# Tuning a nanobody against rubrerythrin

Target, rubrerythrin from Peptoniphilaceae: MTQRVDGEAILHLLAQNEQEVAKVYRHIAEDAKMGDIYFENMAKDEDNHHKAYMKLAEQAKADGGWVVDADEYDFFRLRLERSLLAKPEELLEKAKKIRDKMEMFELAERIERETVEIVRELQDIIPRFAPEELKIIEREEKAHLKKVTERIRDNMLNVRGM

Starting nanobody, numbered sequentially along the chain: DVQLVESGGGLVQAGGSLRLSCAASGFTFSKHTMYWGRQAPGKGREWVSGIRRKRGRDYYASSVKGRFTISRDNAKNTLYLQMNNLKPEDTALYYCAKAKTPEVHDYYWGQGTQVTVSS

Structure prediction before any mutation:
């Protein structure tokens, strides 16, 4: 069972997410108490992902959208709708309300984990659309997740008096 | 005709465990993503978990992640939900579901099985 979906709209949503995540990471990087060069580097990666998704959205529009398995798309849509990625415009405001360093790193971990999940699911429903580009983005987001997880661990050790 | 029949509910003390089953018929079970949903008294139905037709990452609502495990046995046309460390807020009627018309979020739902968690 197949259906046609608006790939341009999905990719624009992902591009908007990368733009807002970059703003969140720069907010973290520029905070005097939380300043962390890793977040500025990750923000630069997200800027590149934003540009990549915008270019891919043009390709999806030119292709006339995507024909996908309806059952697989339903699962992808559920995961997307229940994620932080569904409402990118809320991300920066959410981050600005956080005062605790550990809580901020936990937000970053959730952003990265859910982004990896969504990019993986997307590749499952569109395995022939831009596979090299999407794999690169997935790999970079997995590296971000690993880095944030390491920062959470290091922060916990420092809090314990290390 | 599509039929989804849940079982395994009951009364359990907080901290306890239950395993729900959903017997499926009237469609090719192995070709479909399957879901669990629940409805607490006076509340709307909410998604609990989902499992893909092929190997992949399962979905869990944040409130149950780490405590519940979805699984399937395609040879038996059966969907499962293992529920551990149950809390009173898990009290609900639990349904399995299958997409009918995914484009408009239309699903087949079973009749449900009641789970009641006492404090």
């Amino acid at each position: 069972m197949t259906q046609r979906v608006d790939g341009e709209a999905i990719l624009h949503l992902l591009a908007q997410n990368e733009q807002e995540v970059a703003k969140v990471y720069r907010h973290i990087a520029e905070d005097a108490k939380m300043g962390d060069i890793y977040f500025e580097n990750m923000a630069k990666d997200e800027d590149n992902h934003h540009k990549a998704y915008m270019k891919l959205a043009e390709q999806a529009k030119a292709d006339g959208g995507w024909v996908v398995d309806a059952d697989e798309y339903d699962f992808f849509r559920l995961r997307l709708e229940r994620s932080l990625l569904a409402k990118p415009e809320e991300l920066l405001e959410k981050a600005k309300k956080i005062r605790d360093k550990m809580e901020m790193f936990e937000l970053a971990e959730r952003i990265e984990r859910e982004t990896v999940e969504i990019v993986r699911e997307l590749q499952d429903i569109i395995p022939r659309f831009a596979p090299e580009e999407l794999k690169i983005i997935e790999r970079e987001e997995k590296a971000h997740l690993k880095k944030v997880t390491e920062r959470i661990r290091d922060n916990m050790l420092n809090v314990r008096g290390m | 005709d599509v039929q989804l029949v849940e079982s395994g509910g009951g009364l359990v003390q907080a901290g306890g465990s239950l395993r729900l089953s959903c017997a499926a018929s009237g469609f090719t079970f192995s070709k479909h993503t399957m879901y669990w949903g629940r409805q607490a008294p006076g509340k709307g139905r909410e998604w609990v978990s989902g499992i893909r037709r092929k190997r992949g990452r399962d979905y869990y609502a944040s409130s149950v992640k780490g405590r519940f495990t979805i699984s399937r046995d395609n040879a038996k046309n059966t969907l499962y939900l293992q529920m551990n460390n149950l809390k009173p807020e898990d009290t609900a009627l639990y349904y399995c579901a299958k997409a009918k018309t995914p484009e408009v979020h239309d699903y087949y739902w079973g009749q449900g099985t009641q789970v009641t968690v006492s404090s």

All structures and outcomes here are computed rather than measured, with each effect judged by comparing predicted interfaces.

## Round 1: R57F

The starting design is our first reference. Its R57, in CDR2, forms a salt bridge with target D124 and a backbone hydrogen bond to R79, while lying against the like-charged R120. Swapping in phenylalanine is predicted to destabilize the complex severely.

The variant has no reliable binding pose, so the reference stands. In this sequence context, losing the D124 salt bridge may cost more than relieving the repulsion gains.

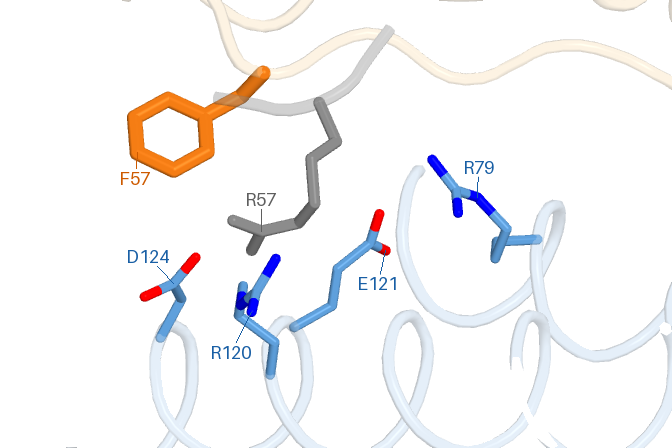
R57F near target R79, R120 and D124, with the old side chain gray, the new one orange and target residues blue. Each close-up shows one of several predicted models, with close polar atoms joined by dashes; only those that persist from model to model count as bonds in the text.

## Round 2: Y59R

Y59 in CDR2 rests against target F75, L78 and R82. Y59R is expected to weaken the complex greatly.

No dependable placement emerges. Arginine probably covers the hydrophobic F75/L78 patch less well than a ring does, and it brings positive charge toward R82. Y59 stays.

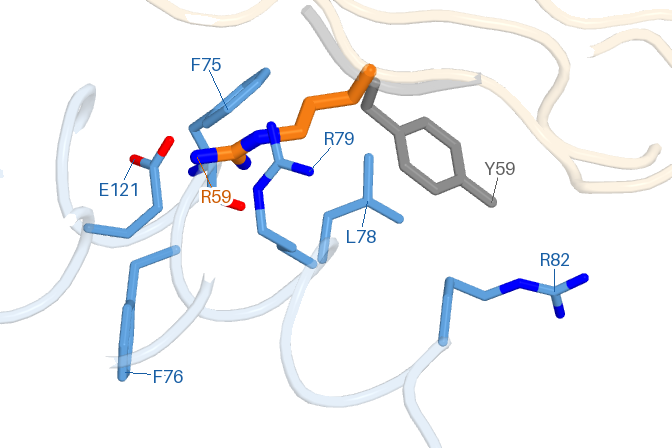
Y59R laid onto the reference pose, with target F75, L78, R79 and R82.

## Round 3: R53A

R53, also in CDR2, makes salt bridges with target D69 and E72. For the R53A variant, predicted binding strength shrinks sharply.

The docking becomes uncertain. A methyl group can neither reach nor neutralize those carboxylates, so lost charge pairing is the likely cause. R53 is kept.

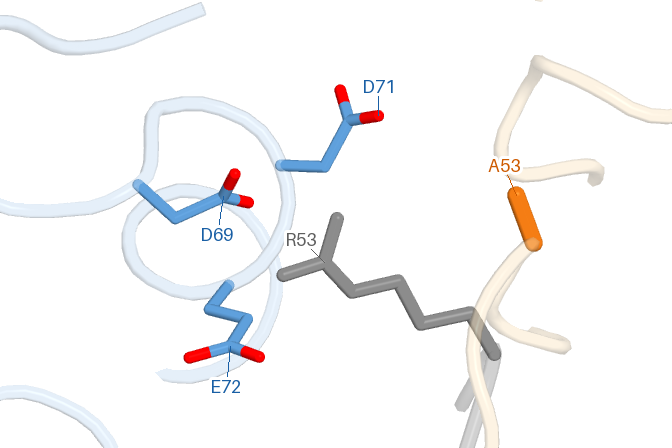
R53A beside target D69, D71 and E72.

## Round 4: G50M

G50 in CDR2 only grazes target F75. In the G50M variant, modelled recognition of the target is far poorer than in the reference.

There is no trustworthy pose to inspect. Binder T33, Y35, R52 and Y59 already surround target F75, so methionine may crowd the space that ring needs. Glycine remains.

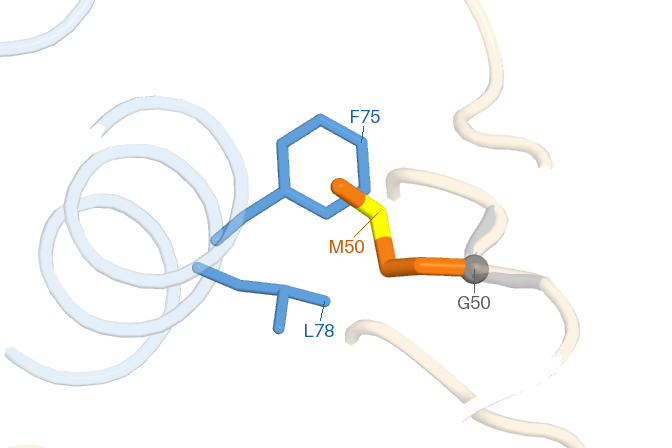
G50M superimposed on the reference pose, with target F75 and L78.

## Round 5: R52I

R52 in CDR2 pairs with target E72, E121 and D124 and also leans on F75. The computed outcome of R52I is a much less stable complex.

The variant finds no convincing orientation. Isoleucine is hydrophobic enough for F75, but being short and neutral, it presumably cannot replace arginine's reach into the acidic cluster. R52 stays.

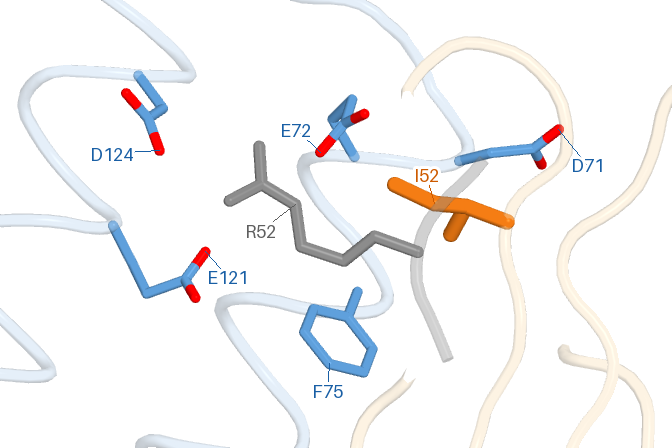
R52I among target E72, F75, E121 and D124.

## Round 6: H105D

H105 in CDR3 lies against target R77 and hydrogen-bonds to it. H105D is expected to weaken the complex drastically.

Aspartate beside arginine sounds attractive, but no reliable pose supports that pairing. The surrounding target surface is acidic, including D74, so the new carboxylate may meet more repulsion than attraction. The mutation is dropped.

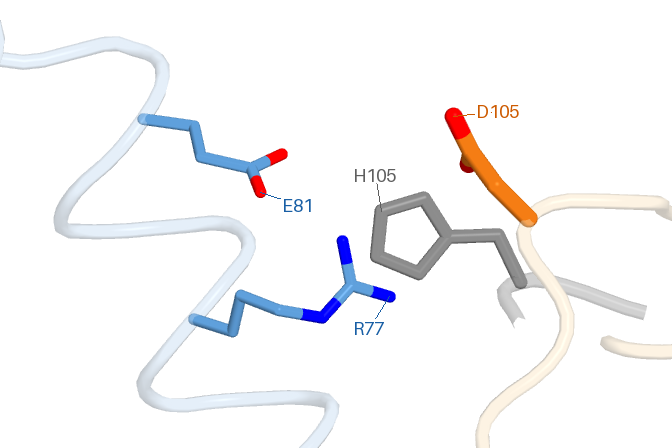
H105D with target R77 and E81.

## Round 7: E103L

E103 in CDR3 sits against Q3, near the target's N-terminus. With leucine here, predicted binding strength falls a long way.

The binding mode is unresolved, and the modest Q3 contact doesn't explain so large an effect. Glutamate might help by keeping the loop solvated or suitably shaped. E103 is retained.

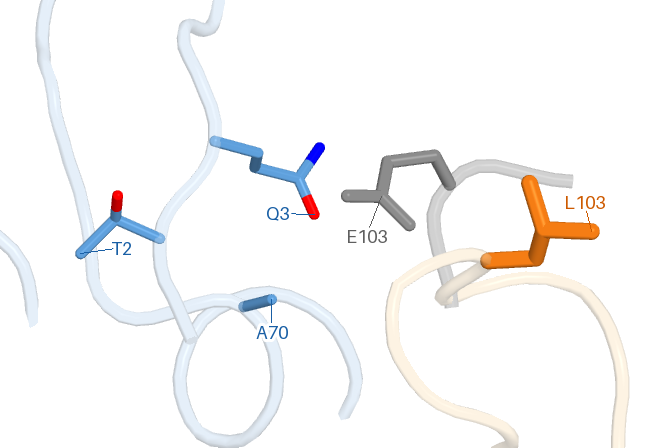
E103L laid onto the reference pose, with target T2, Q3 and A70.

## Round 8: H32R

H32 in CDR1 makes only glancing contact with target D71. In the H32R variant, predicted recognition improves over the reference.

R32 now packs against D71 and forms a salt bridge with it. Arginine is longer than histidine and dependably charged, which probably turns a marginal contact into a useful one. H32R joins the reference.

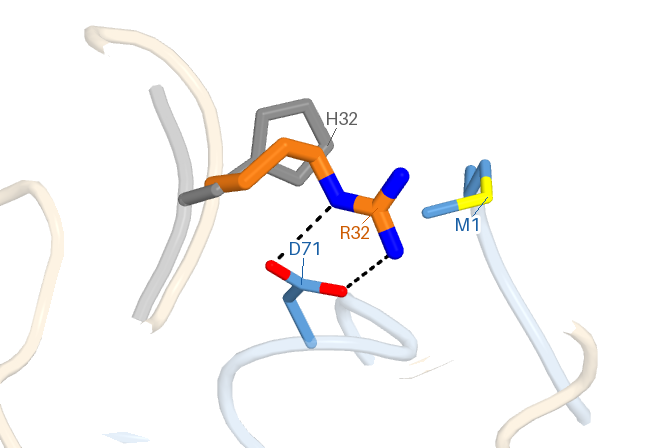
H32R near target M1 and D71.

## Round 9: G50M

With R32 in place, binder G50 still just brushes target F75. On this background, G50M is computed to destabilize the complex heavily.

Again no credible pose appears. A salt bridge elsewhere would do little to relieve crowding around F75, so the steric explanation still fits. G50 stays.

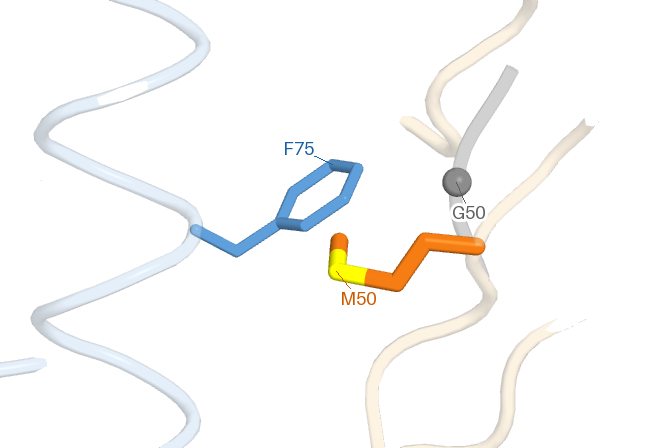
G50M next to target F75.

## Round 10: R52E

In the current reference, R52 bridges to target E72 and D124 and contacts F75. R52E is expected to make the complex far weaker.

The variant cannot be placed with confidence. Glutamate would face acids with an acid, and together with R52I this suggests that the position needs positive charge. Arginine is kept.

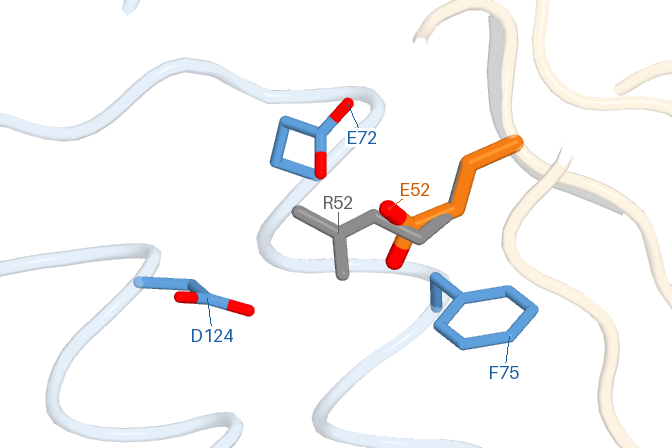
R52E superimposed on the reference pose, with target E72, F75 and D124.

## Round 11: H105G

Binder H105 still touches and hydrogen-bonds to target R77, and glycine removes that side chain altogether. For the H105G variant, predicted binding strength grows.

G105 has no persistent target contact, and binder P102 loses its packing against target A70, so the contacts don't explain the gain. Glycine may let CDR3 settle with less strain. This also suggests that H105D suffers from adding aspartate rather than from losing histidine. The reference is now H32R+H105G.

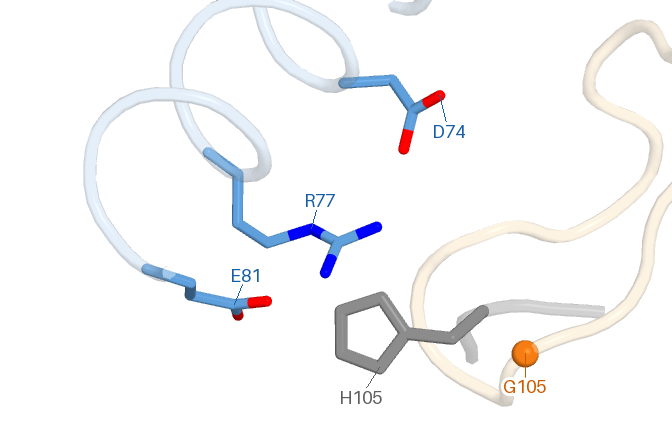
H105G with target D74, R77 and E81.

## Round 12: Y35E

Y35 in CDR1 hydrogen-bonds to target D74 and the backbone of F75, and rests on L78. The predicted outcome of Y35E is a severely destabilized complex.

No well-defined pose remains. A charged glutamate cannot donate a hydrogen bond as the tyrosine hydroxyl does, and it likely repels D74 while suiting L78 poorly. Y35 stays.

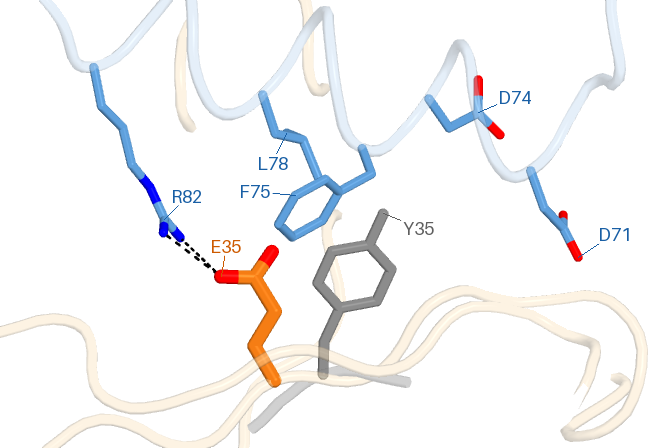
Y35E facing target D74, F75 and L78.

## Round 13: T33V

T33 in CDR1 contacts target D71 and F75, with a backbone hydrogen bond to D71. T33V is expected to leave the complex about as stable as before.

V33 keeps these contacts, and binder R53 picks up a salt bridge with target E72. Valine has nearly threonine's shape, so size and backbone position seem to matter more than the hydroxyl. With no clear gain, T33 remains.

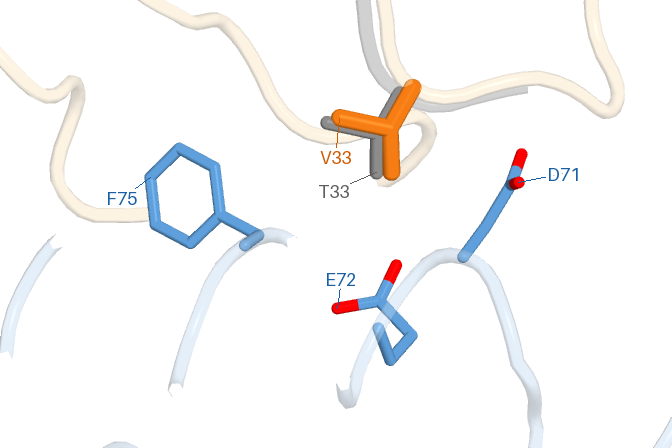
T33V beside target D71, E72 and F75.

## Round 14: D58V

D58 in CDR2 engages target R79 through a backbone hydrogen bond. For the D58V variant, modelled binding strength persists at about the reference level.

V58 keeps that bond, which probably explains the tolerance. Other contacts shuffle: binder T33 gains a hydrogen bond to target D71, R53 pairs with E72 and R57 touches F75. Meanwhile, binder R32 and T33 stop packing against D71, and R57 loses its bond to R79. The mutation is not carried forward.

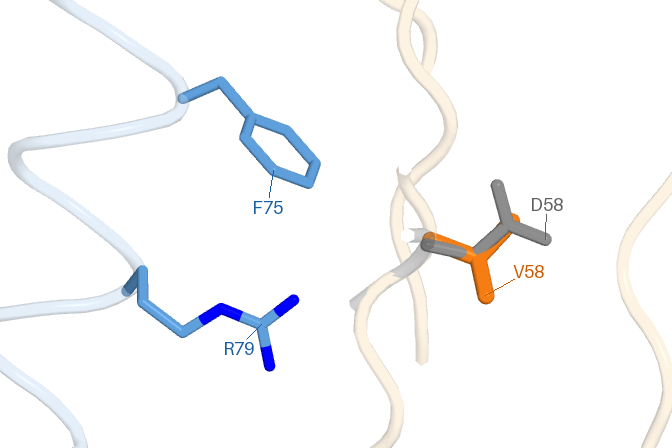
D58V near target F75 and R79.

## Round 15: Y107E

Y107 in CDR3 lies against target D74 and hydrogen-bonds to D74 and R77. In the Y107E variant, predicted recognition is much poorer than in the reference.

E107 makes no lasting contact. Binder Y35 also loses its hydrogen bond to target D74, and T33 its packing against D71. Replacing the ring with an acid beside D74 appears to loosen the neighbouring interface too. Y107 is kept.

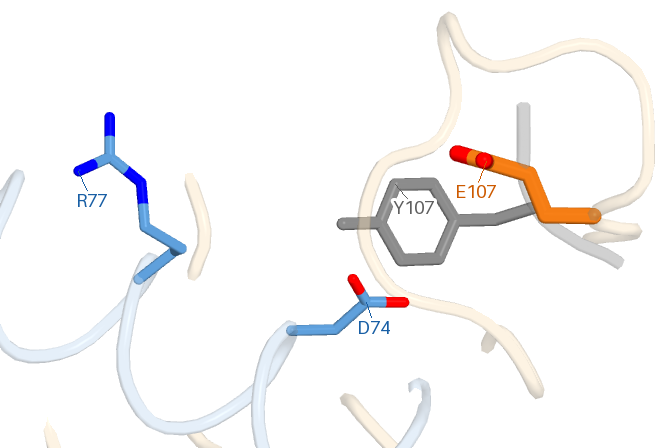
Y107E with target D74 and R77.

## Round 16: R57F

In the H32R+H105G reference, R57 has its backbone bond to target R79 and still sits against the positive R120, but has no salt bridge to D124. Here R57F is predicted to stabilize the complex.

F57 keeps the backbone bond and packs against target E117 and R120. Elsewhere, binder T33 trades packing for a hydrogen bond at target D71, R53 pairs with E72, and framework K65 contacts R113.

Compare round 1, where arginine has a salt bridge to lose. Without that bridge, a neutral ring plausibly relieves repulsion and adds packing at little cost. R57F enters the reference.

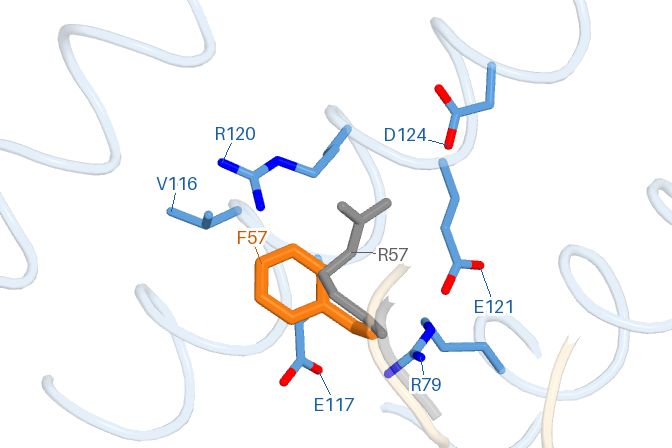
R57F among target R79, E117, R120 and D124.

## Round 17: I51L

I51 in CDR2 has only marginal contact with target F75. I51L is expected to weaken the complex.

L51 is just as peripheral, but its neighbours shift. Binder R52 packs against target E72 instead of D124, K54 pairs with D124, and F57 touches E121. Binder R53 loses its salt bridge to target D69, and F57 its backbone bond to R79. Isoleucine's branching may help hold CDR2 in shape, and I51 stays.

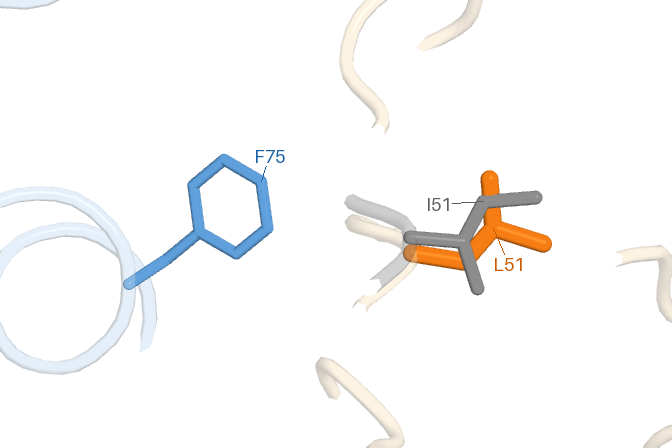
I51L next to target F75.

## The best design and what the target favors

The best design is H32R+R57F+H105G, whose predicted interface is confident and ranks far above the starting one.

Final sequence: DVQLVESGGGLVQAGGSLRLSCAASGFTFSKRTMYWGRQAPGKGREWVSGIRRKRGFDYYASSVKGRFTISRDNAKNTLYLQMNNLKPEDTALYYCAKAKTPEVGDYYWGQGTQVTVSS

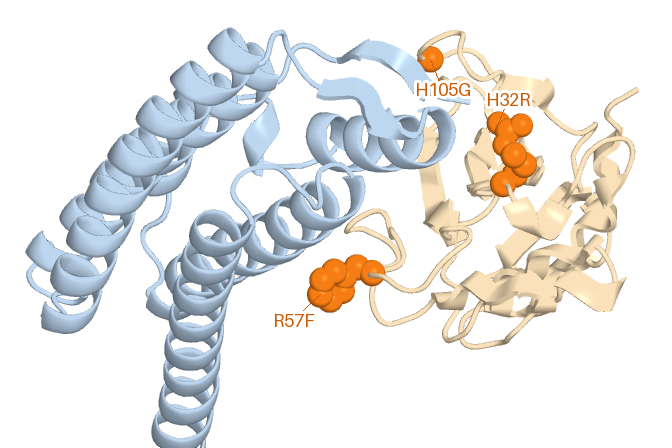
The whole final complex, with the target pale blue, the binder pale orange and the side chains changed from the start as orange spheres.

The predictions favor positive side chains facing the target's acids: binder R32 at D71, R53 at D69 and E72, and R52 at D124. They also favor aromatics, with binder Y35 and Y59 covering target F75 and L78, and Y35 and Y107 hydrogen-bonding to D74. Framework W47 contacts L78 too, though no round tests it. At binder position 57, beside target R120, phenylalanine is preferred only on the H32R+H105G background, so a mutation can be worth retesting after other changes.

Within the loops, the models favor glycine at 50 and 105, and I51 and E103 over leucine, while valine is tolerated at 33 and 58. They argue against acids at 35, 52, 105 or 107, arginine at 59, bulk at 50, and removing the arginines at 52 or 53.